# Remodelling an antibody Fv against a Bacillaceae EndoU domain

The starting design was an antibody Fv that spread its heavy-chain and light-chain loops over a strongly basic face of an EndoU domain-containing protein from Bacillaceae. Structures and effects on binding were all computed from modelled complexes, and none was measured.

Target: KTGLNLGEGKAGNDGVELGTKGTGNDSIFSKGAMKHIFHGEVNKKRNTVGYHHESMMGGKIIEVTDPPNQYGVYRAIVEIEGKGKRVPSTFFPKNWNRVQVVDAIKQVYQNKRLIKDNLYEGTLPNGMRIQMRLDSEGKVKTAYPMY

Starting Fv: VH: EVKLEESGGGLVQPGGSMKLSCAASGFNSDDSAIDWVRQSPEKGLEWVAEIIQEFGESAIHYAESVKGRFTVSRDDSKSSVYLQMNSLRAEDTGIYYCSGDYLDYWGQGTLVTVSA VL: QVVLTQSPGIMSASPGEKVTITCSASSSRSSMYWFQQKPGTSPKLWIYSTNKLESGVPARFRGSGSGTSYSLTISRMEAEDAATYYCQQDSYNSWTFGGGTKLEIK

Predicted starting complex, target first:
């Protein structure tokens, strides 16, 4: 019995497949969004971006800078692929599983409003705000909660 | 095209104050990083401070040698970043550059001389 | 804090010579960056992520290394390569530069 939980799942799985694995063209997520949100990535020459939930071993918490608020959202300085991110990451609640993160993003996607350029924001019924960046096809490239 | 131009340098006495400006055209105010780096014959290149905005996330960092004395700020309406330098010391003398996109783009520099 | 030590401090090379400049870090790094600076100009990013050449950098340049030992190599020196080269390390909240290597043409 390992800590590896690759959605063997069905138990607790409400029909949302993580990474609607590039086979589903109905997904609101662009290719690579799951890696960005759950692992983070190094882009450009030295900038690291993403990593908004602690469900994977891709990123590493260096220091929590803001403890969980009333929504369970917290902020921390992180490393991604051995490189320190220059801004804190803001995290979805640690006690959520991946399905809950994906469902929250999908929920706010339905009622999102444009902030500017490719940046949108929506609010969950409990008051948690979630921002997302969309690609030119309107698919989610990344999403993160607001602290 | 991103362009950076520093201004505000000059002669100042120890203990004095000075404000440097970095005019940054072509930067997206919601997704930008600006760093101040100084250069002197004695210390070579020395990173000083950084102000970053990445949609919903932001940071300001300072080198230990300037914490408490220097403040970085930005004014998006003027596409400018500022370095307020207080309690200046002789060792703060040097050419001050602003640099964008994580040290990828550099201005021409402005000379700050701290001398009695 | 991470200290970067460059060697040599100054060197000369004839056209066509192979040049190697080294950068030693006081602790292990995941990557190294290099800047070129000519007199009267600002530094220019030259090599990033240890071994990737910035746009416009001639292919005769090469970056390499890992851990605490990094180098910049020019396979065949040209007069235009005379400059000062700085290594630079990244970390999440600071940058540190080496002391520089002044490369002169003979």
């Amino acid at each position: 019995k390992t800590g590896l939980n690759l959605g063997e799942g069905k138990a607790g799985n409400d029909g949302v497949e993580l990474g609607t694995k590039g086979t589903g063209n109905d997904s609101i997520f662009s290719k690579g969004a799951m890696k960005h949100i759950f692992h983070g990535e190094v882009n450009k020459k030295r900038n690291t971006v993403g990593y908004h939930h602690e469900s994977m071993m891709g990123g590493k918490i260096i220091e929590v800078t803001d403890p969980p608020n009333q929504y369970g959202v917290y902020r921390a300085i992180v490393e991604i692929e051995g490189k320190g991110k220059r801004v804190p990451s803001t995290f979805f609640p640690k006690n959520w599983n991946r399905v809950q993160v994906v469902d929250a993003i999908k929920q706010v996607y339905q009622n999102k409003r444009l902030i500017k350029d490719n940046l949108y924001e929506g609010t969950l019924p409990n008051g948690m705000r979630i921002q997302m960046r969309l690609d030119s096809e309107g698919k989610v490239k990344t999403a993160y909660p607001m602290y | 095209e991103v362009k950076l131009e520093e201004s505000g340098g000059g002669l100042v006495q120890p203990g004095g104050s000075m404000k440097l400006s970095c005019a940054a055209s072509g930067f997206n105010s919601d997704d930008s990083a600006i760093d101040w780096v100084r250069q002197s014959p004695e210390k070579g290149l020395e990173w000083v401070a950084e102000i970053i905005q990445e949609f919903g996330e932001s940071a300001i960092h300072y080198a230990e040698s300037v914490k408490g004395r220097f403040t970085v700020s930005r004014d998006d309406s003027k596409s400018s970043v500022y370095l307020q330098m207080n309690s200046l010391r002789a060792e703060d003398t040097g050419i001050y550059y602003c640099s964008g996109d994580y040290l990828d783009y550099w201005g021409q520099g402005t000379l700050v001389t701290v001398s009695a | 804090q991470v200290v970067l030590t460059q060697s040599p401090g100054i060197m000369s090379a004839s056209p066509g010579e192979k040049v190697t400049i080294t950068c030693s870090a006081s602790s292990s790094r995941s990557s190294m960056y290099w800047f070129q600076q000519k007199p009267g100009t600002s530094p220019k990013l030259w090599i990033y992520s240890t071994n990737k050449l910035e746009s416009g950098v001639p292919a005769r340049f090469r970056g390499s290394g890992s851990g605490t030992s990094y180098s910049l190599t020019i396979s065949r020196m040209e007069a235009e390569d005379a400059a000062t080269y700085y290594c630079q390390q990244d970390s999440y909240n600071s940058w540190t530069f080496g002391g520089g290597t002044k490369l002169e043409i003979k």

Numbering runs sequentially along each chain, not by an antibody scheme. Target R86 lay among heavy-chain E50, I52 and Y102 and light-chain W95, while target K45 paired with heavy-chain D104 and light-chain E54. Heavy-chain F55 rested on target L119 and R133, and light-chain Y92 on target I77 and G84.

## Trial 1: heavy-chain F55Y, light-chain W95Y

Heavy-chain F55Y with light-chain W95Y was predicted to be advantageous and became the running best. Both tyrosines kept their predecessors' partners: target L119 and R133 for Y55 in CDR-H2, and R46 and R86 for Y95 in CDR-L3. Aromatic rings suit the flat faces of arginines, but these unchanged contacts did not explain the gain.

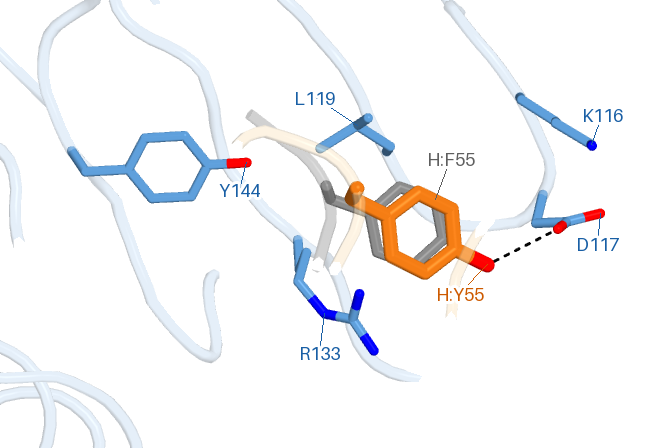
Heavy-chain F55Y near target L119, R133 and Y144, with the old side chain gray, the new one orange and the target blue. In every panel, a dashed line is a polar contact in that particular model; some don't hold up in repeat predictions, and the text doesn't count them.

## Trial 2: heavy-chain I52V, light-chain S31E, S91N and Y92P

The prediction for heavy-chain I52V with light-chain S31E, S91N and Y92P was damaging. E31 formed a salt bridge with target K83, but V52 lost touch with R86, N91 gave up a backbone hydrogen bond to it, and P92 left I77 and G84. Loosening CDR-L3 may have outweighed the new charge pair.

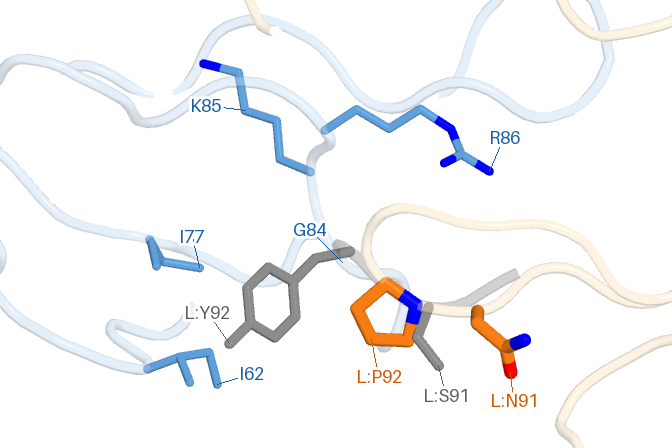
Light-chain Y92P and S91N beside target I77, G84 and R86.

## Trial 3: heavy-chain I52V

Alone, heavy-chain I52V was predicted to be tolerated, leaving the running best unchanged. Valine in CDR-H2 still reached target R86 and V87, so isoleucine's extra carbon seemed dispensable.

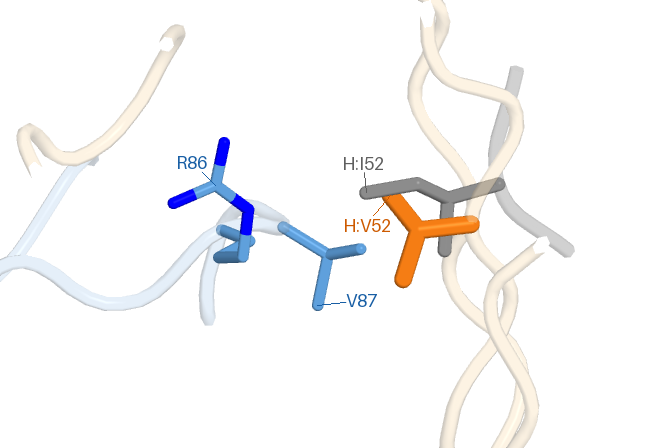
Heavy-chain I52V against target R86 and V87.

## Trial 4: light-chain S31E

Light-chain S31E by itself was predicted to be advantageous and was carried forward. In CDR-L1, serine's hydrogen bond to target K83 became a salt bridge with added packing, probably because glutamate supplied both reach and complementary charge. Light-chain D90 meanwhile switched from K83 to target R46.

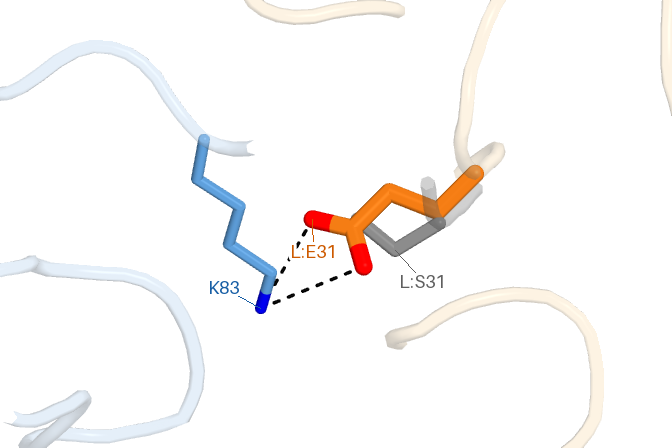
Light-chain S31E beside target K83.

## Trial 5: heavy-chain I52L, light-chain S94D

Pairing heavy-chain I52L with light-chain S94D was predicted to be damaging. L52 still lay against target R86 and V87, and D94 kept the backbone hydrogen bond to R86. Heavy-chain H61 no longer packed against that arginine, but the contacts offered no clear cause.

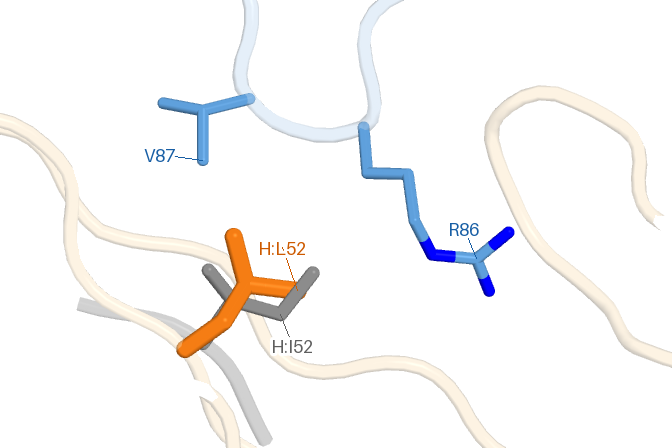
Heavy-chain I52L against target R86 and V87.

## Trial 6: heavy-chain E54Y and Y102Q, light-chain S91Y

Heavy-chain E54Y and Y102Q with light-chain S91Y also proved damaging in the prediction. Y54 and Y91 retained their contacts with target V87 and R86, respectively. In CDR-H3, Q102 preserved hydrogen bonds to target R46 and N47 but lost packing on K44 and R86, suggesting that polar contacts could not replace the ring.

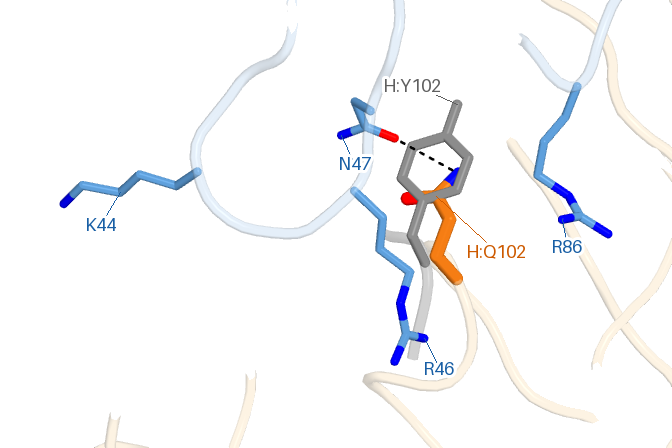
Heavy-chain Y102Q among target K44, R46, N47 and R86.

## Trial 7: heavy-chain N28D, I52V and Y102F

Together, heavy-chain N28D, I52V and Y102F were predicted to be advantageous, and all entered the running best. F102 shed tyrosine's hydrogen bonds but packed against target K45, N47 and R86. V52 kept its partners, and D28 only grazed K45, while nearby heavy-chain D31 gained hydrogen bonds to target N43 and K45. Valine had been neutral alone, so the benefit probably involved the other substitutions.

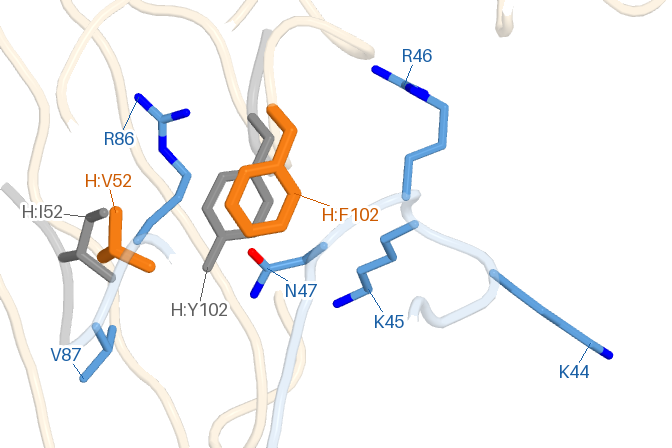
Heavy-chain Y102F and I52V near target K45, N47, R86 and V87.

## Trial 8: heavy-chain S32N, light-chain S30N, D90E and N93T

Heavy-chain S32N with light-chain S30N, D90E and N93T gave a set predicted to be advantageous, and it was kept. N30 hydrogen-bonded to the backbone of target G82. N32, E90 and T93 made only marginal contact, and position 90 lost a salt bridge to target K83. Heavy-chain D28 and D31 now paired with target K45 in place of heavy-chain D101, so some benefit may have been indirect.

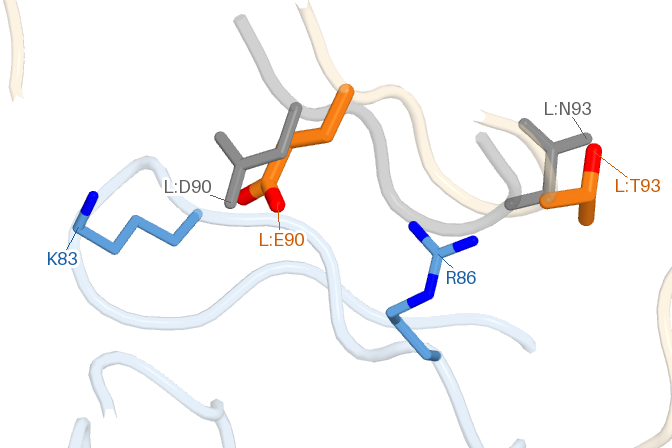
Light-chain D90E and N93T near target K83 and R86.

## Trial 9: heavy-chain D31Y, Y55F and F102Y, light-chain Y33I

Combining heavy-chain D31Y, Y55F and F102Y with light-chain Y33I was predicted to be damaging. Y31 packed against target H36, N43 and V49 but forfeited aspartate's polar bonds to N43, K45 and N47, a plausible cost. F55 lost target Y144. Y102's restored hydrogen bonds and I33's packing on target R46 apparently did not compensate.

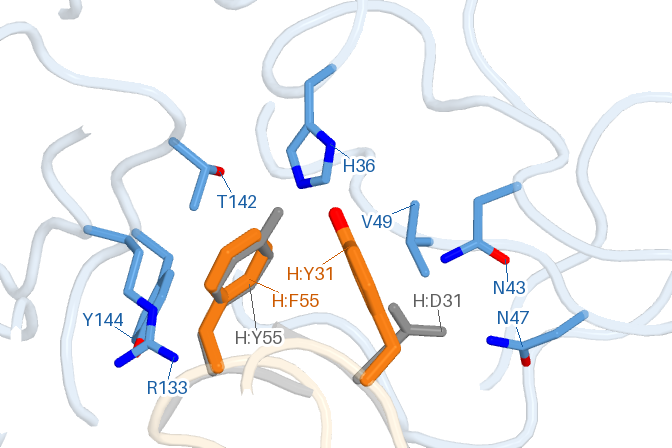
Heavy-chain Y55F and D31Y near target H36, N43, V49, R133 and Y144.

## Trial 10: heavy-chain Y55H and F102Y, light-chain N30S and Y48V

Heavy-chain Y55H and F102Y with light-chain N30S and Y48V were predicted to be severely damaging. The smaller H55 lost target H36, and S30 dropped the hydrogen bond to G82. Y102 bonded to target N47 and framework V48 still touched R46, but heavy-chain D31 lost its K45 salt bridge. Several losses may have added up.

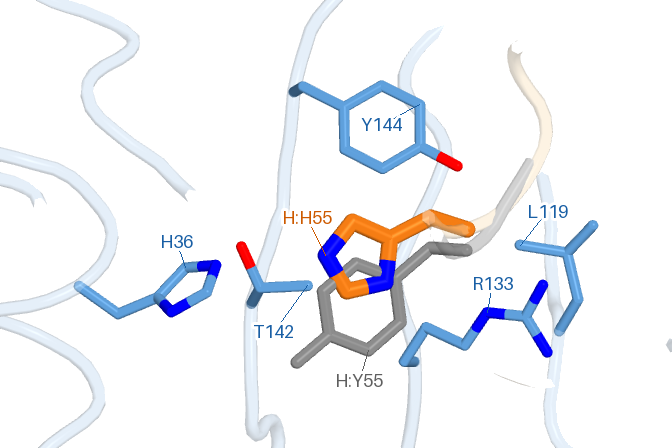
Heavy-chain Y55H among target H36, R133, T142 and Y144.

## Trial 11: heavy-chain D30Q, G56R and F102L

A strongly damaging effect was predicted for heavy-chain D30Q, G56R and F102L. Q30 traded salt bridges with target R133 and K141 for a hydrogen bond to D117. R56 touched target L119 but lost glycine's backbone bond to Y144, and L102 no longer reached R86. Making the binder more positive probably suited this basic surface poorly.

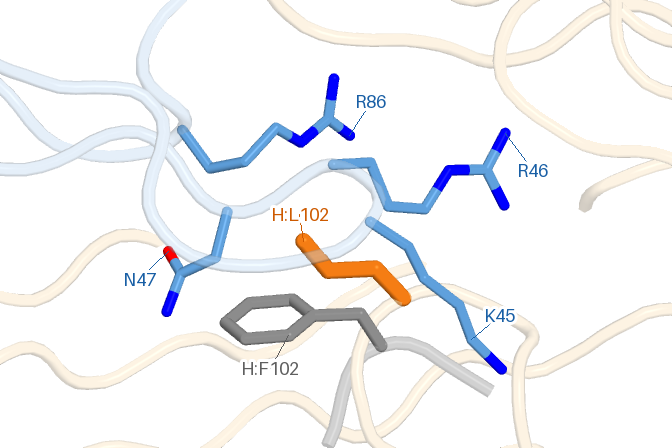
Heavy-chain F102L near target R46, N47 and R86.

## Trial 12: heavy-chain D28E, Y55W and D101E, light-chain N30L

Heavy-chain D28E, Y55W and D101E with light-chain N30L were likewise predicted to be highly damaging. The pose shifted: E28 lost target K45, W55 lost Y144, and L30 exchanged the G82 hydrogen bond for packing on K83. E101 gained a salt bridge to target K44, but the larger side chains may collectively have spoiled the fit.

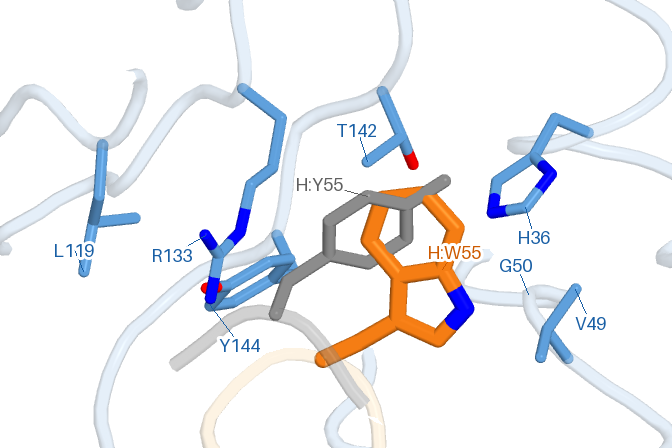
Heavy-chain Y55W near target H36, R133, T142 and Y144.

## Trial 13: heavy-chain F102Y, light-chain Y92P

With heavy-chain F102Y and light-chain Y92P, the predicted effect was very damaging. Proline kept target I77 but lost I62, G84 and the hydrogen bond to E79, and may have constrained CDR-L3. Y102 again bonded to target N47 while heavy-chain D31 lost that partner, hinting at competition. The K45 salt bridges from heavy-chain D28 and D31 also disappeared.

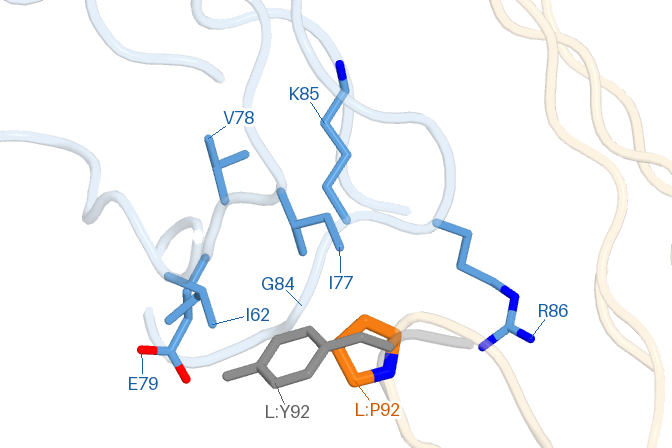
Light-chain Y92P beside target I62, I77, E79 and G84.

## Trial 14: heavy-chain E50Y and F102I, light-chain S91Y

Heavy-chain E50Y and F102I with light-chain S91Y were predicted to be severely damaging. Y50 lost glutamate's salt bridge to target R86, although heavy-chain D35 formed one, and Y91 lost its backbone bond there. I102 kept phenylalanine's partners, yet the CDR-H1 salt bridges to target K45 vanished. Disruption around both basic residues was a likely cause.

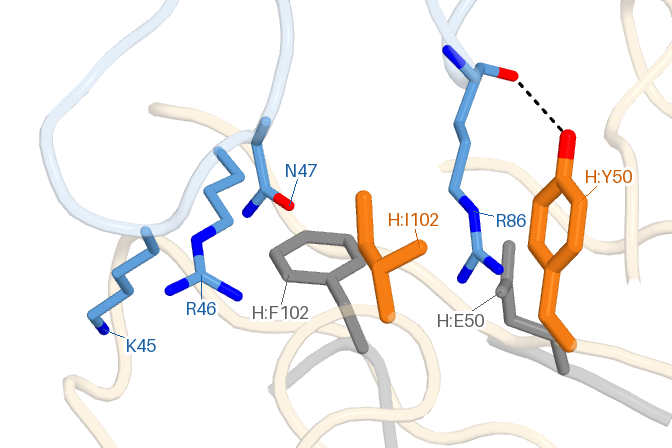
Heavy-chain F102I and E50Y near target K45, N47 and R86.

## The best design

The design from trial 8 was the best overall, with a confidently modelled interface and a large predicted advantage over the start. It carried heavy-chain N28D, S32N, I52V, F55Y and Y102F, and light-chain S30N, S31E, D90E, N93T and W95Y.

Its sequence: VH: EVKLEESGGGLVQPGGSMKLSCAASGFDSDDNAIDWVRQSPEKGLEWVAEIVQEYGESAIHYAESVKGRFTVSRDDSKSSVYLQMNSLRAEDTGIYYCSGDFLDYWGQGTLVTVSA VL: QVVLTQSPGIMSASPGEKVTITCSASSSRNEMYWFQQKPGTSPKLWIYSTNKLESGVPARFRGSGSGTSYSLTISRMEAEDAATYYCQQESYTSYTFGGGTKLEIK

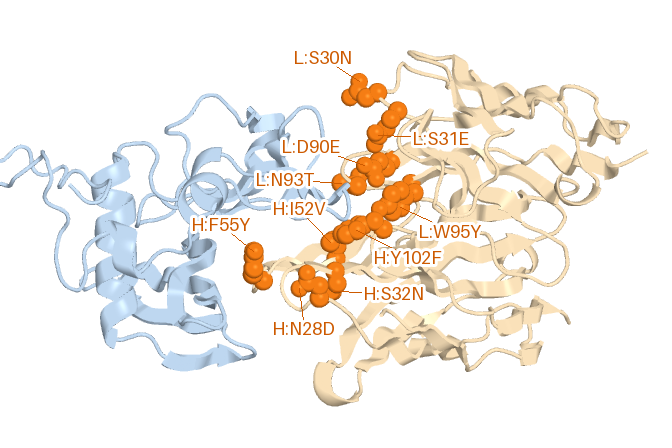
The whole complex, with the target pale blue, the binder pale orange and side chains that differ from the start as orange spheres.

## What this target wants from a binder

The predictions favored acids facing the target's basic residues: heavy-chain D28 and D31 at K45, D30 at R133 and K141, E50 at R86 and D104 at R46, plus light-chain E31 at K83. Only E31's predicted benefit was shown in isolation.

They also favored aromatic packing: heavy-chain F102 and light-chain Y95 against target R86, heavy-chain Y55 across target H36, R133, T142 and Y144, and light-chain Y92 over target I62 and I77. Valine or isoleucine suited heavy-chain 52, while heavy-chain G56 and light-chain N30 and S91 supplied hydrogen bonds involving backbone atoms.

Though tested only in combinations, the changes to avoid were removing those acids, proline at light-chain 92, arginine at heavy-chain 56, non-aromatic residues at heavy-chain 102, and histidine or tryptophan at heavy-chain 55.